# Reshaping an antibody interface with HypA

The antibody covered the amino terminus of HypA, one face of its first helix, and a neighbouring stretch of helix and loop with exposed hydrophobic side chains. The target was this hydrogenase maturation factor from a Clostridiales bacterium, and the binder was an Fv. All structures and binding effects described here were computed rather than measured, and they may be mistaken.

Target sequence: MHEASLANRFVQATLEEAAACGAGRVRAAGARIGELHGVIDRHLAGFYEAMTRGTIAEGARLVIERVAATSVCPECGSLVRGRPHFRRCPECGRAGLETVTGLEMELAWIEVE

Starting Fv: VH: QVQLQQSGPGLVKPSGTLSLTCAVSGASSIRGYFWSWVRQSPGRGLEWIGGIVYTGFTLYSPSLKSRVTMSVDQPKNQFSLHLTSVTAADTAVYYCARNDLGLDYWGQGTLVTVSS VL: DIQLTQSPSSLSVSVGDRVTITCRASQAIGYSLAWYQQKPGKAPKLLLYAASILQSGVPSRFSGSGSGTDFTLTISSLQPEDFATYYCQHLDMFGFFGGGTKVEIK

Predicted complex (target, then binder):
Amino acid sequence: MHEASLANRFVQATLEEAAACGAGRVRAAGARIGELHGVIDRHLAGFYEAMTRGTIAEGARLVIERVAATSVCPECGSLVRGRPHFRRCPECGRAGLETVTGLEMELAWIEVE
Amino acid sequence: QVQLQQSGPGLVKPSGTLSLTCAVSGASSIRGYFWSWVRQSPGRGLEWIGGIVYTGFTLYSPSLKSRVTMSVDQPKNQFSLHLTSVTAADTAVYYCARNDLGLDYWGQGTLVTVSS
Amino acid sequence: DIQLTQSPSSLSVSVGDRVTITCRASQAIGYSLAWYQQKPGKAPKLLLYAASILQSGVPSRFSGSGSGTDFTLTISSLQPEDFATYYCQHLDMFGFFGGGTKVEIK
């Protein structure tokens, strides 16, 4: 269900961008999606395909770029890769890691005809 | 702030149709989200019913799919739930909610009682 | 179908306590889990999504962890306003909910 909400946003952004550049058809769109959102790519792409039917983006490929999660420890400055399961820095043991990447949710590009 | 205001009758006869409307106001656009209905009862707990996007695409819970329809009234910024052939088992508090990355804004709830 | 089992079903605690609530999925769901708080007569309020991401405006004393089948919600130091019922929800296609955990004053 949150993939349906995300797909709707990417479809709206696709159609808005296509209208802004005067395109008559969209062949593909690129989405940058942070891994912390827990999105299943095939579900998102399936909703995108279903929601673009009857639009100038019908049949457009949704290209998903996953952005890996990273955090920084505010105490020691260490960069921590992956999902922060423990909420503590593995280097110094301090709590309060701050997310740097992994929450992206943006239309990066469209490919038009 | 986004606000969801529910309306509709709180009493429905068995075999009748439950109909509820949710009006969206505030800064949020109805266009950008998936708009859901959830119900809550002592015997079933919280149960997701389904949802709709602004353009009319719907997704319904498999257990209710045969009895549920949803619609959007774009000029009024509203979406609606219709549940047919109701029984006492459909007695519950019904909520509308915005689905972003979770259900982040909720209506006030409507107790719907199915009773003769 | 995916079933979510919350435990405990209720607990009695005092202000300042560390509270841990668990949610177990009948099969692996990755990180696709949300947590909600509900007070009597009110709609649920989203606390966390994607297992561990705090919703905007939620106090930092709330945290979530887990992946796969076993998830936890933790309140590091319980406040008076935290007495409520807490629900987990699977965020995949159909949004199944857990049965709830009531946190009440000792």
């Amino acid at each position: 269900m949150h993939e349906a909400s995300l797909a709707n946003r990417f479809v709206q952004a696709t159609l808005e961008e296509a209208a802004a550049c005067g395109a008559g058809r969209v062949r593909a769109a690129g989405a940058r999606i942070g891994e912390l959102h827990g999105v299943i790519d095939r579900h998102l792409a399936g909703f995108y395909e279903a929601m673009t039917r009857g639009t100038i983006a019908e049949g457009a490929r949704l290209v998903i770029e996953r952005v890996a999660a990273t955090s920084v420890c505010p105490e020691c400055g260490s960069l921590v890769r992956g999902r922060p399961h423990f909420r503590r820095c593995p280097e110094c043991g301090r709590a309060g890691l701050e997310t740097v990447t992994g929450l992206e949710m943006e239309l990066a590009w469209i490919e038009v005809e | 702030q986004v606000q969801l205001q529910q309306s509709g009758p709180g009493l429905v006869k068995p075999s009748g149709t439950l109909s509820l409307t949710c009006a969206v106001s505030g800064a949020s656009s109805i266009r950008g989200y998936f708009w859901s209905w959830v119900r809550q009862s002592p015997g079933r707990g919280l149960e997701w019913i389904g949802g709709i996007v602004y353009t009319g695409f719907t997704l319904y819970s498999p257990s209710l799919k045969s009895r549920v329809t949803m619609s959007v009234d774009q000029p009024k910024n509203q979406f609606s739930l219709h549940l047919t052939s109701v029984t006492a088992a459909d007695t519950a508090v019904y909520y509308c909610a915005r689905n972003d990355l979770g259900l982040d804004y909720w209506g006030q709830g409507t107790l719907v009682t199915v009773s003769s | 179908d995916i079933q979510l089992t919350q435990s405990p079903s209720s607990l009695s605690v005092s202000v300042g306590d560390r509270v841990t609530i668990t949610c177990r999925a009948s099969q692996a769901i990755g990180y696709s889990l949300a947590w909600y708080q509900q007070k009597p007569g009110k709609a649920p309020k989203l606390l966390l999504y994607a297992a561990s991401i705090l919703q905007s405006g939620v106090p930092s004393r709330f945290s979530g962890s887990g992946s796969g089948t076993d998830f936890t919600l933790t309140i590091s130091s319980l406040q008076p306003e935290d007495f409520a019922t807490y629900y987990c929800q699977h965020l995949d296609m159909f949004g199944f909910f857990g049965g709830g955990t009531k946190v009440e004053i000792k």

The prefixes H: and L: mark the antibody's heavy and light chains, and residues without a prefix belong to HypA. Numbering is sequential along each chain.

At the start, Met1 lay against H:Phe34, H:Trp48, H:Asn99 and H:Leu103, while H:Asp100 formed a salt bridge with Arg9. The light chain reached His37, Gly38 and Arg83. Each design was made from, and compared with, the best one so far, called the baseline.

## H:phenylalanine 57 to leucine

Following this substitution, HypA was predicted to be bound far worse than by the baseline. The CDR-H2 phenylalanine had rested against Phe47, Ala50 and Met51. The leucine design could not be placed reliably, so its contacts were unknown, but a smaller side chain may have covered this hydrophobic patch less well than a broad ring. Phenylalanine stayed.

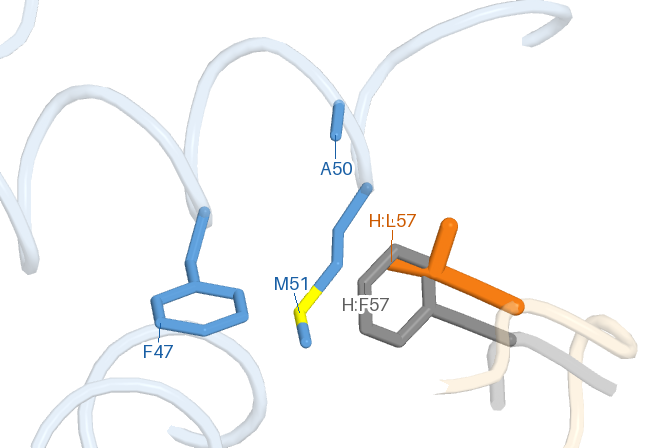
H:phenylalanine 57 to leucine, with the old side chain gray, the new one orange, and target residues Phe47, Ala50 and Met51 blue. Dashes in these pictures mark polar contacts in a single prediction; the text follows the consensus of the predictions, so the two can differ.

## H:tyrosine 33 to asparagine, H:phenylalanine 34 to tyrosine and H:serine 36 to glutamine

Next came three CDR-H1 substitutions, which greatly worsened modelled binding and were dropped. H:Phe34 had packed against Met1, Ala4 and Ser5, while H:Tyr33 grazed the first helix and H:Ser36 grazed Met1. No dependable pose emerged. Added bulk and polarity around Met1 were a plausible cause, but no single substitution could be blamed.

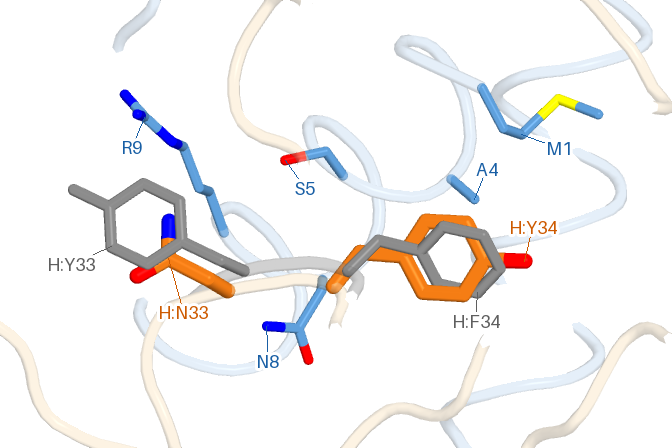
H:phenylalanine 34 to tyrosine and H:tyrosine 33 to asparagine beside Met1, Ala4, Ser5, Asn8 and Arg9.

## H:arginine 31 to lysine

For this CDR-H1 substitution, binding was expected to hold roughly steady. Lysine kept the positive charge and the backbone hydrogen bond to Asn8 but lost arginine's bond to Gln12, while L:Met93 gained packing against Phe47. The Gln12 bond therefore seemed dispensable or readily offset. The baseline was unchanged.

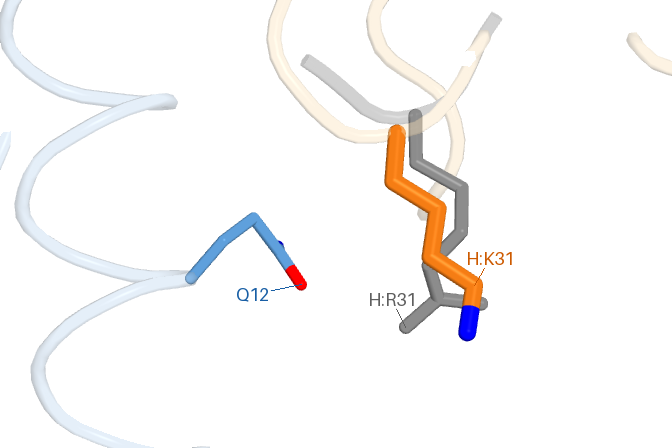
H:arginine 31 to lysine beside Gln12.

## L:aspartate 92 to leucine

This CDR-L3 substitution, compared with the baseline, was predicted to enhance affinity. Aspartate had hydrogen-bonded to His43 and, through its backbone, to Met1, but it also held a negative charge near Glu3. Leucine gave up those bonds and packed against Ile40. Relief of repulsion and the new hydrophobic contact probably both helped.

Elsewhere, L:Leu91 met Met1, the L:Met93 backbone bonded to Glu3, and L:Tyr31 reached Leu36, while packing on Met105 and His37 was lost. This design became the baseline.

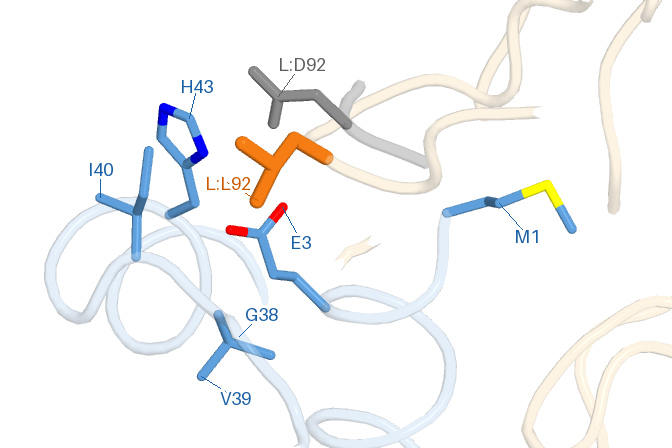
L:aspartate 92 to leucine among Met1, Glu3, Ile40 and His43.

## L:serine 32 to leucine

With leucine at this CDR-L1 position, HypA was predicted to be bound much more weakly. Serine had only brushed His37 and Gly38, whereas leucine pressed against His2, Gly38 and Val39. The extra contact may have amounted to crowding, with too little room for a branched side chain so near the target's backbone. Serine was retained.

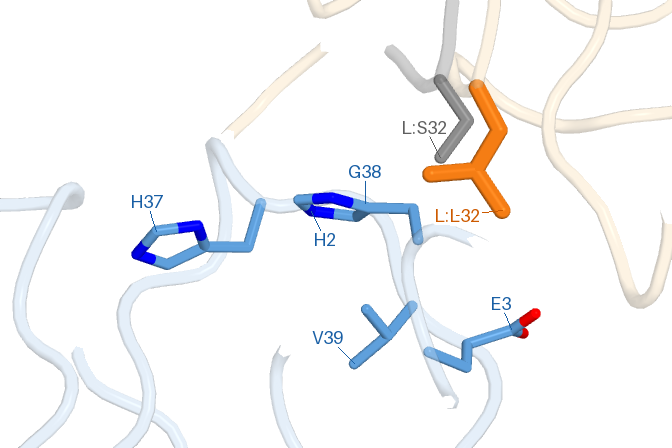
L:serine 32 to leucine near His2, His37, Gly38 and Val39.

## L:tyrosine 31 to isoleucine, L:leucine 92 to histidine and L:phenylalanine 94 to tyrosine

Consider these three substitutions, which together sharply worsened computed binding. L:Ile31 kept tyrosine's contact with Leu36 but exchanged Glu35 and Arg83 for His37, and the more polar L:His92 still lay against Ile40. L:Tyr94 lost the backbone hydrogen bond that phenylalanine had made with Met1, and H:Leu103 also let go of Met1. A looser hold on the terminus may have outweighed new heavy-chain contacts with Ser5, Met51 and Met105. None of the three was kept.

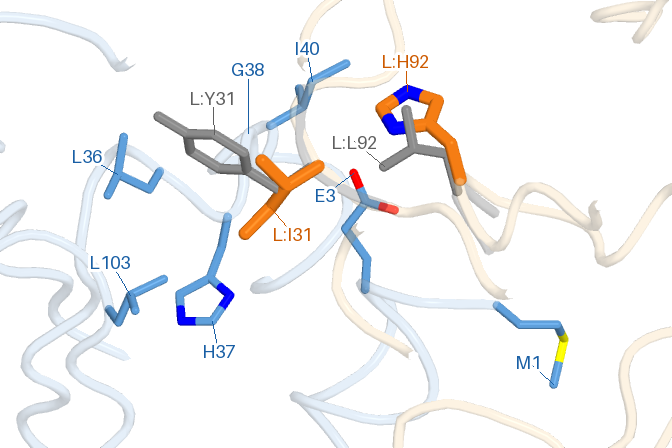
L:tyrosine 31 to isoleucine and L:leucine 92 to histidine near Leu36, His37 and Ile40, with the old binder laid onto the new pose.

## L:serine 32 to alanine

For alanine here, the model expected binding to stay about level. Like serine, it only skimmed His37 and Gly38, and H:Leu101 regained its contact with Met105. Set beside the leucine result, this suggested that small size mattered more than the hydroxyl. The baseline kept serine.

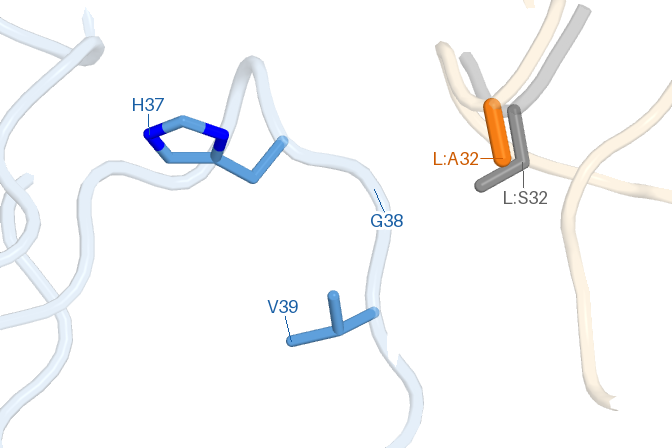
L:serine 32 to alanine beside His37, Gly38 and Val39.

## L:glycine 95 to arginine

Relative to the baseline, this CDR-L3 substitution was predicted to reduce affinity severely, and it was discarded. Glycine had been in marginal contact with Met1, and the arginine design gave no trustworthy pose. A long cationic side chain may have been hard to fit near the amino terminus, or the loop may have needed glycine's backbone freedom.

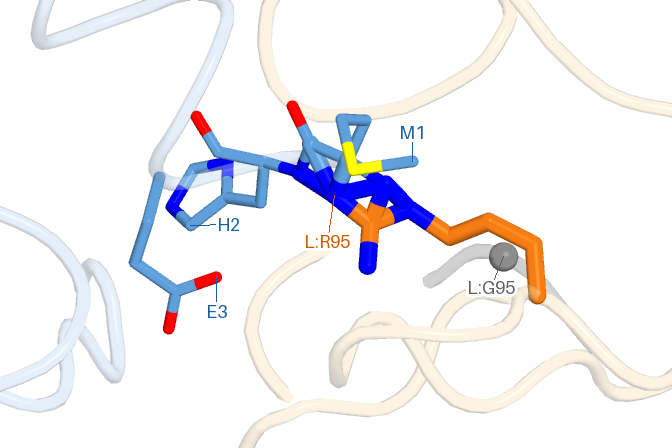
L:glycine 95 to arginine near Met1, His2 and Glu3.

## L:tyrosine 31 to glutamate

After this CDR-L1 substitution, HypA was predicted to be bound about as well as before. Tyrosine had lain across Glu35, Leu36 and Arg83. Glutamate kept only the Arg83 contact but added a salt bridge to it, apparently an even trade of packing for charge pairing. It was not carried forward.

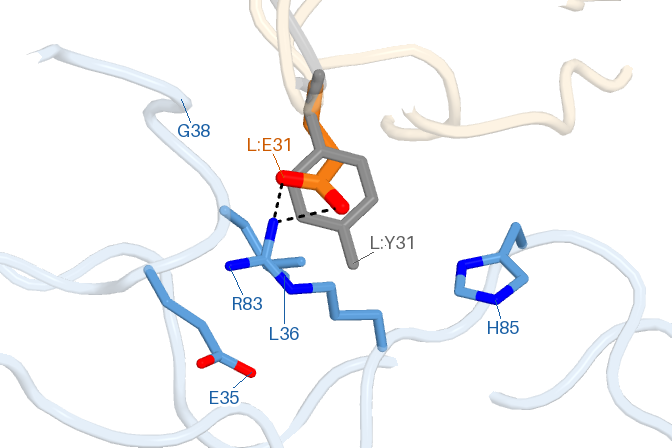
L:tyrosine 31 to glutamate among Glu35, Leu36, Arg83 and His85.

## H:glycine 32 to arginine

Then came arginine at this CDR-H1 position, which worsened predicted binding and was not kept. In the baseline, glycine made only light contact with Asn8 and Arg9. Arginine brought its charge close to Arg9, where repulsion was likely. Although CDR-H3 gained contacts, the light chain lost its packing on Leu36 and its backbone bonds from L:Met93 to Glu3 and from L:Phe94 to Met1.

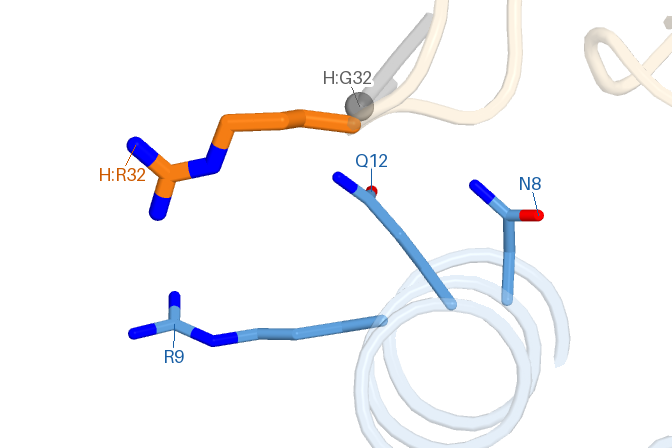
H:glycine 32 to arginine beside Asn8, Arg9 and Gln12.

## H:glycine 32 to leucine

For leucine at the same position, the model expected binding to rise. Where glycine had hardly engaged the helix, leucine packed against Gln12 and made a backbone hydrogen bond to Arg9. L:Tyr31 also gained a bond to Arg83. The site apparently had room for a side chain, which pointed to charge as arginine's likely problem. This design became the baseline.

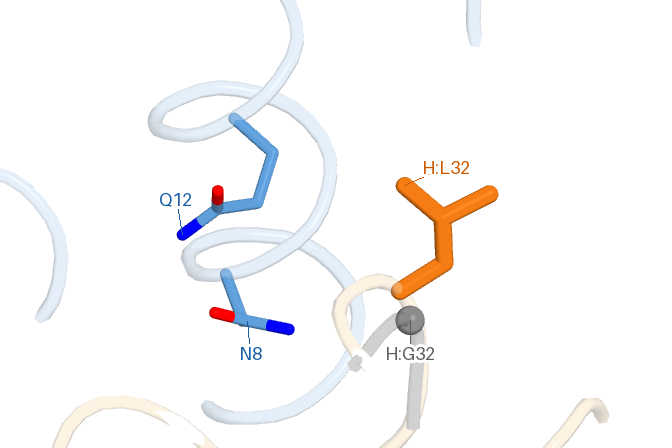
H:glycine 32 to leucine beside Asn8 and Gln12.

## H:tyrosine 54 to glutamate, H:leucine 101 to glutamine and L:tyrosine 31 to valine

These substitutions, compared with the baseline, were predicted to enhance affinity. In CDR-H2, H:Glu54 hydrogen-bonded to Asn8, where tyrosine had found no steady partner. In CDR-H3, H:Gln101 stayed as loosely associated with His2, His37 and Met105 as leucine had been. L:Val31 gave up tyrosine's contacts with Arg83 for hydrophobic packing against Leu36.

Meanwhile, H:Arg31 traded its bonds to Asn8 and Gln12 for a salt bridge with Glu16, and the H:Asp100 backbone bonded to His2. The gain could not be assigned to any one substitution, and all three entered the baseline.

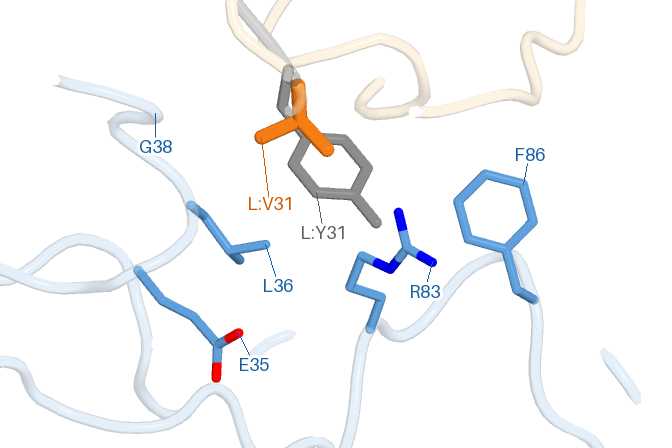
L:tyrosine 31 to valine among Glu35, Leu36, Gly38 and Arg83.

## L:phenylalanine 94 to proline

Following this CDR-L3 substitution, HypA was predicted to be bound far less well. The backbone hydrogen bond from L:Phe94 to Met1 disappeared, as did the bonds from L:Met93 to Met1 and Glu3 and the packing of L:Leu91 against Met1. Proline lacks an amide hydrogen and restricts the backbone, so it probably distorted the loop holding the terminus. New heavy-chain bonds to Ser5, Asn8 and His37 did not compensate, and phenylalanine stayed.

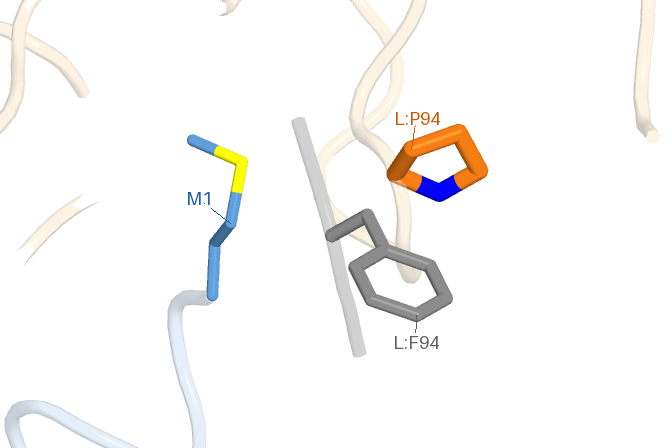
L:phenylalanine 94 to proline beside Met1.

## H:leucine 32 to methionine, L:isoleucine 29 to leucine and L:leucine 92 to isoleucine

Consider these three hydrophobic exchanges, which greatly worsened modelled binding and were set aside. The local contacts did not explain it. H:Met32 kept leucine's interactions and added packing on Arg9, L:Ile92 still met Ile40, and neither L:Ile29 nor L:Leu29 steadily touched HypA. The heavy chain even gained hydrogen bonds, leaving the lost backbone bond between L:Phe94 and Met1 as the only clue.

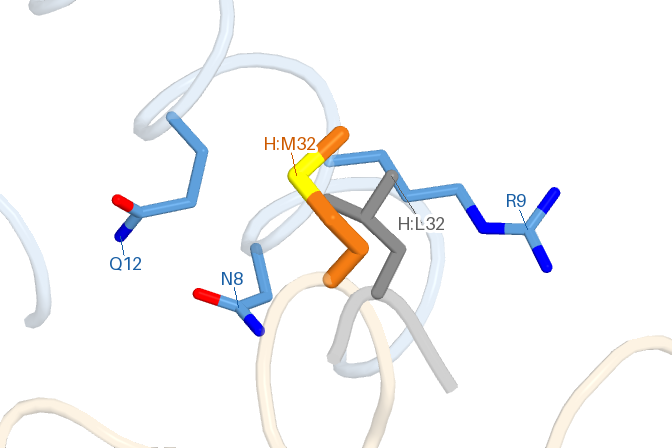
H:leucine 32 to methionine beside Asn8, Arg9 and Gln12.

## H:aspartate 100 to glutamate, L:glutamine 89 to isoleucine and L:leucine 91 to arginine

For these substitutions in CDR-H3 and CDR-L3, binding was expected to fall. The longer H:Glu100 kept its backbone bond to His2 but lost the Arg9 salt bridge. L:Ile89 packed against Met1, which glutamine had only grazed. L:Arg91 preserved the backbone bonds to Met1 and His2, but shifted its packing from Met1 to His2 and bonded to the His37 backbone. The missing salt bridge was one possible cause, though it was not tested alone. The baseline stood.

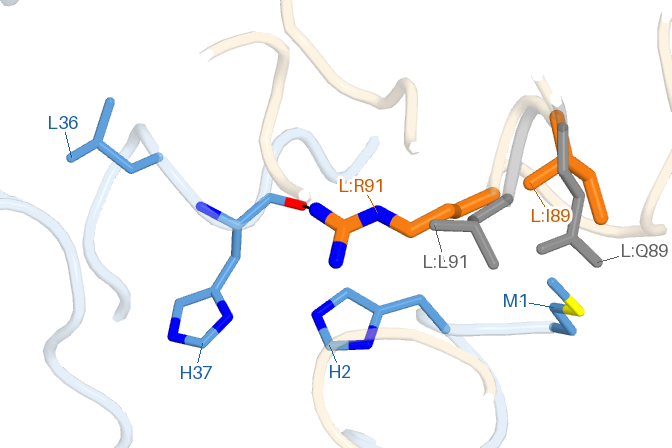
L:leucine 91 to arginine and L:glutamine 89 to isoleucine near Met1, His2, Leu36 and His37.

## H:asparagine 99 to aspartate

Against the baseline, this CDR-H3 substitution was predicted to reduce affinity. Aspartate still packed against Met1 and added a backbone bond to Ser5, and L:Ser32 bonded to Gly38. However, Met1 lost its contact with H:Trp48 and its backbone bonds with L:Leu91 and L:Phe94. A charge beside the nonpolar methionine side chain may have unsettled the pocket. Asparagine was retained.

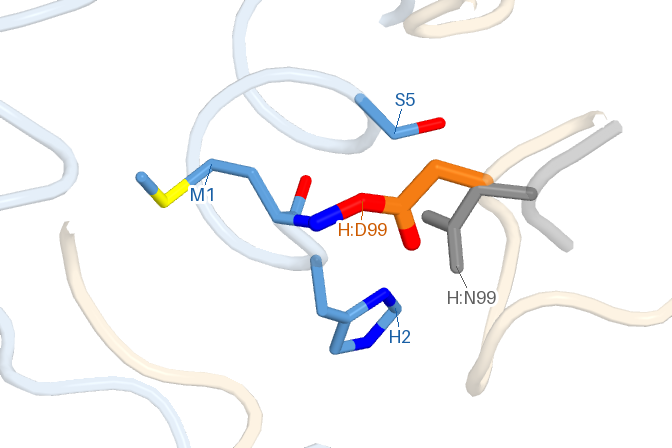
H:asparagine 99 to aspartate near Met1, His2 and Ser5.

## The final design and what the predictions favored

The best design combined L:aspartate 92 to leucine, H:glycine 32 to leucine, H:tyrosine 54 to glutamate, H:leucine 101 to glutamine and L:tyrosine 31 to valine. It was predicted to bind far better than the starting Fv, with a confidently modelled interface.

Final Fv: VH: QVQLQQSGPGLVKPSGTLSLTCAVSGASSIRLYFWSWVRQSPGRGLEWIGGIVETGFTLYSPSLKSRVTMSVDQPKNQFSLHLTSVTAADTAVYYCARNDQGLDYWGQGTLVTVSS VL: DIQLTQSPSSLSVSVGDRVTITCRASQAIGVSLAWYQQKPGKAPKLLLYAASILQSGVPSRFSGSGSGTDFTLTISSLQPEDFATYYCQHLLMFGFFGGGTKVEIK

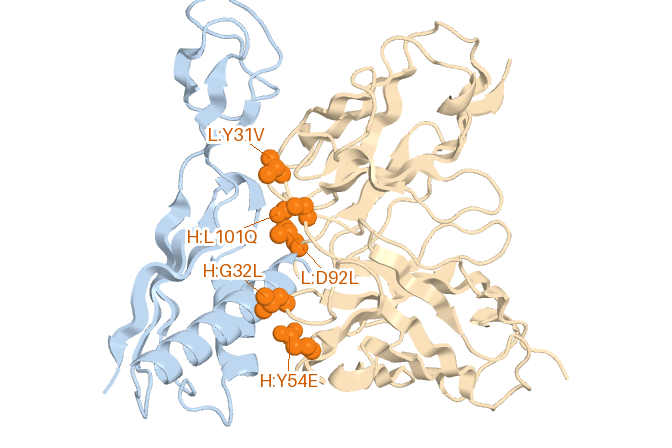
The final complex, with HypA pale blue, the antibody pale orange, and side chains that differ from the start as orange spheres.

The predictions favored a binder that enclosed Met1 with the uncharged side chains of H:Phe34, H:Trp48, H:Asn99, H:Leu103 and L:Leu91, and held its backbone through L:Leu91, L:Met93 and L:Phe94. Every design seen to lose the L:Phe94 bond fared worse. Nearby, they favored hydrophobic cover: an aromatic ring at H:57 over Phe47, Ala50 and Met51, leucine at L:92 against Ile40, and leucine at H:32 against Gln12. Along the first helix, the best design paired H:Asp100 with Arg9, H:Glu54 with Asn8 and H:Arg31 with Glu16.

Position L:31 appeared fairly tolerant, whereas L:32 suited a small side chain. The predictions disfavored like charges near Glu3 or Arg9, aspartate at H:99, proline at L:94 and arginine at L:95. Added contacts elsewhere did not make up for a disturbed hold on the amino terminus.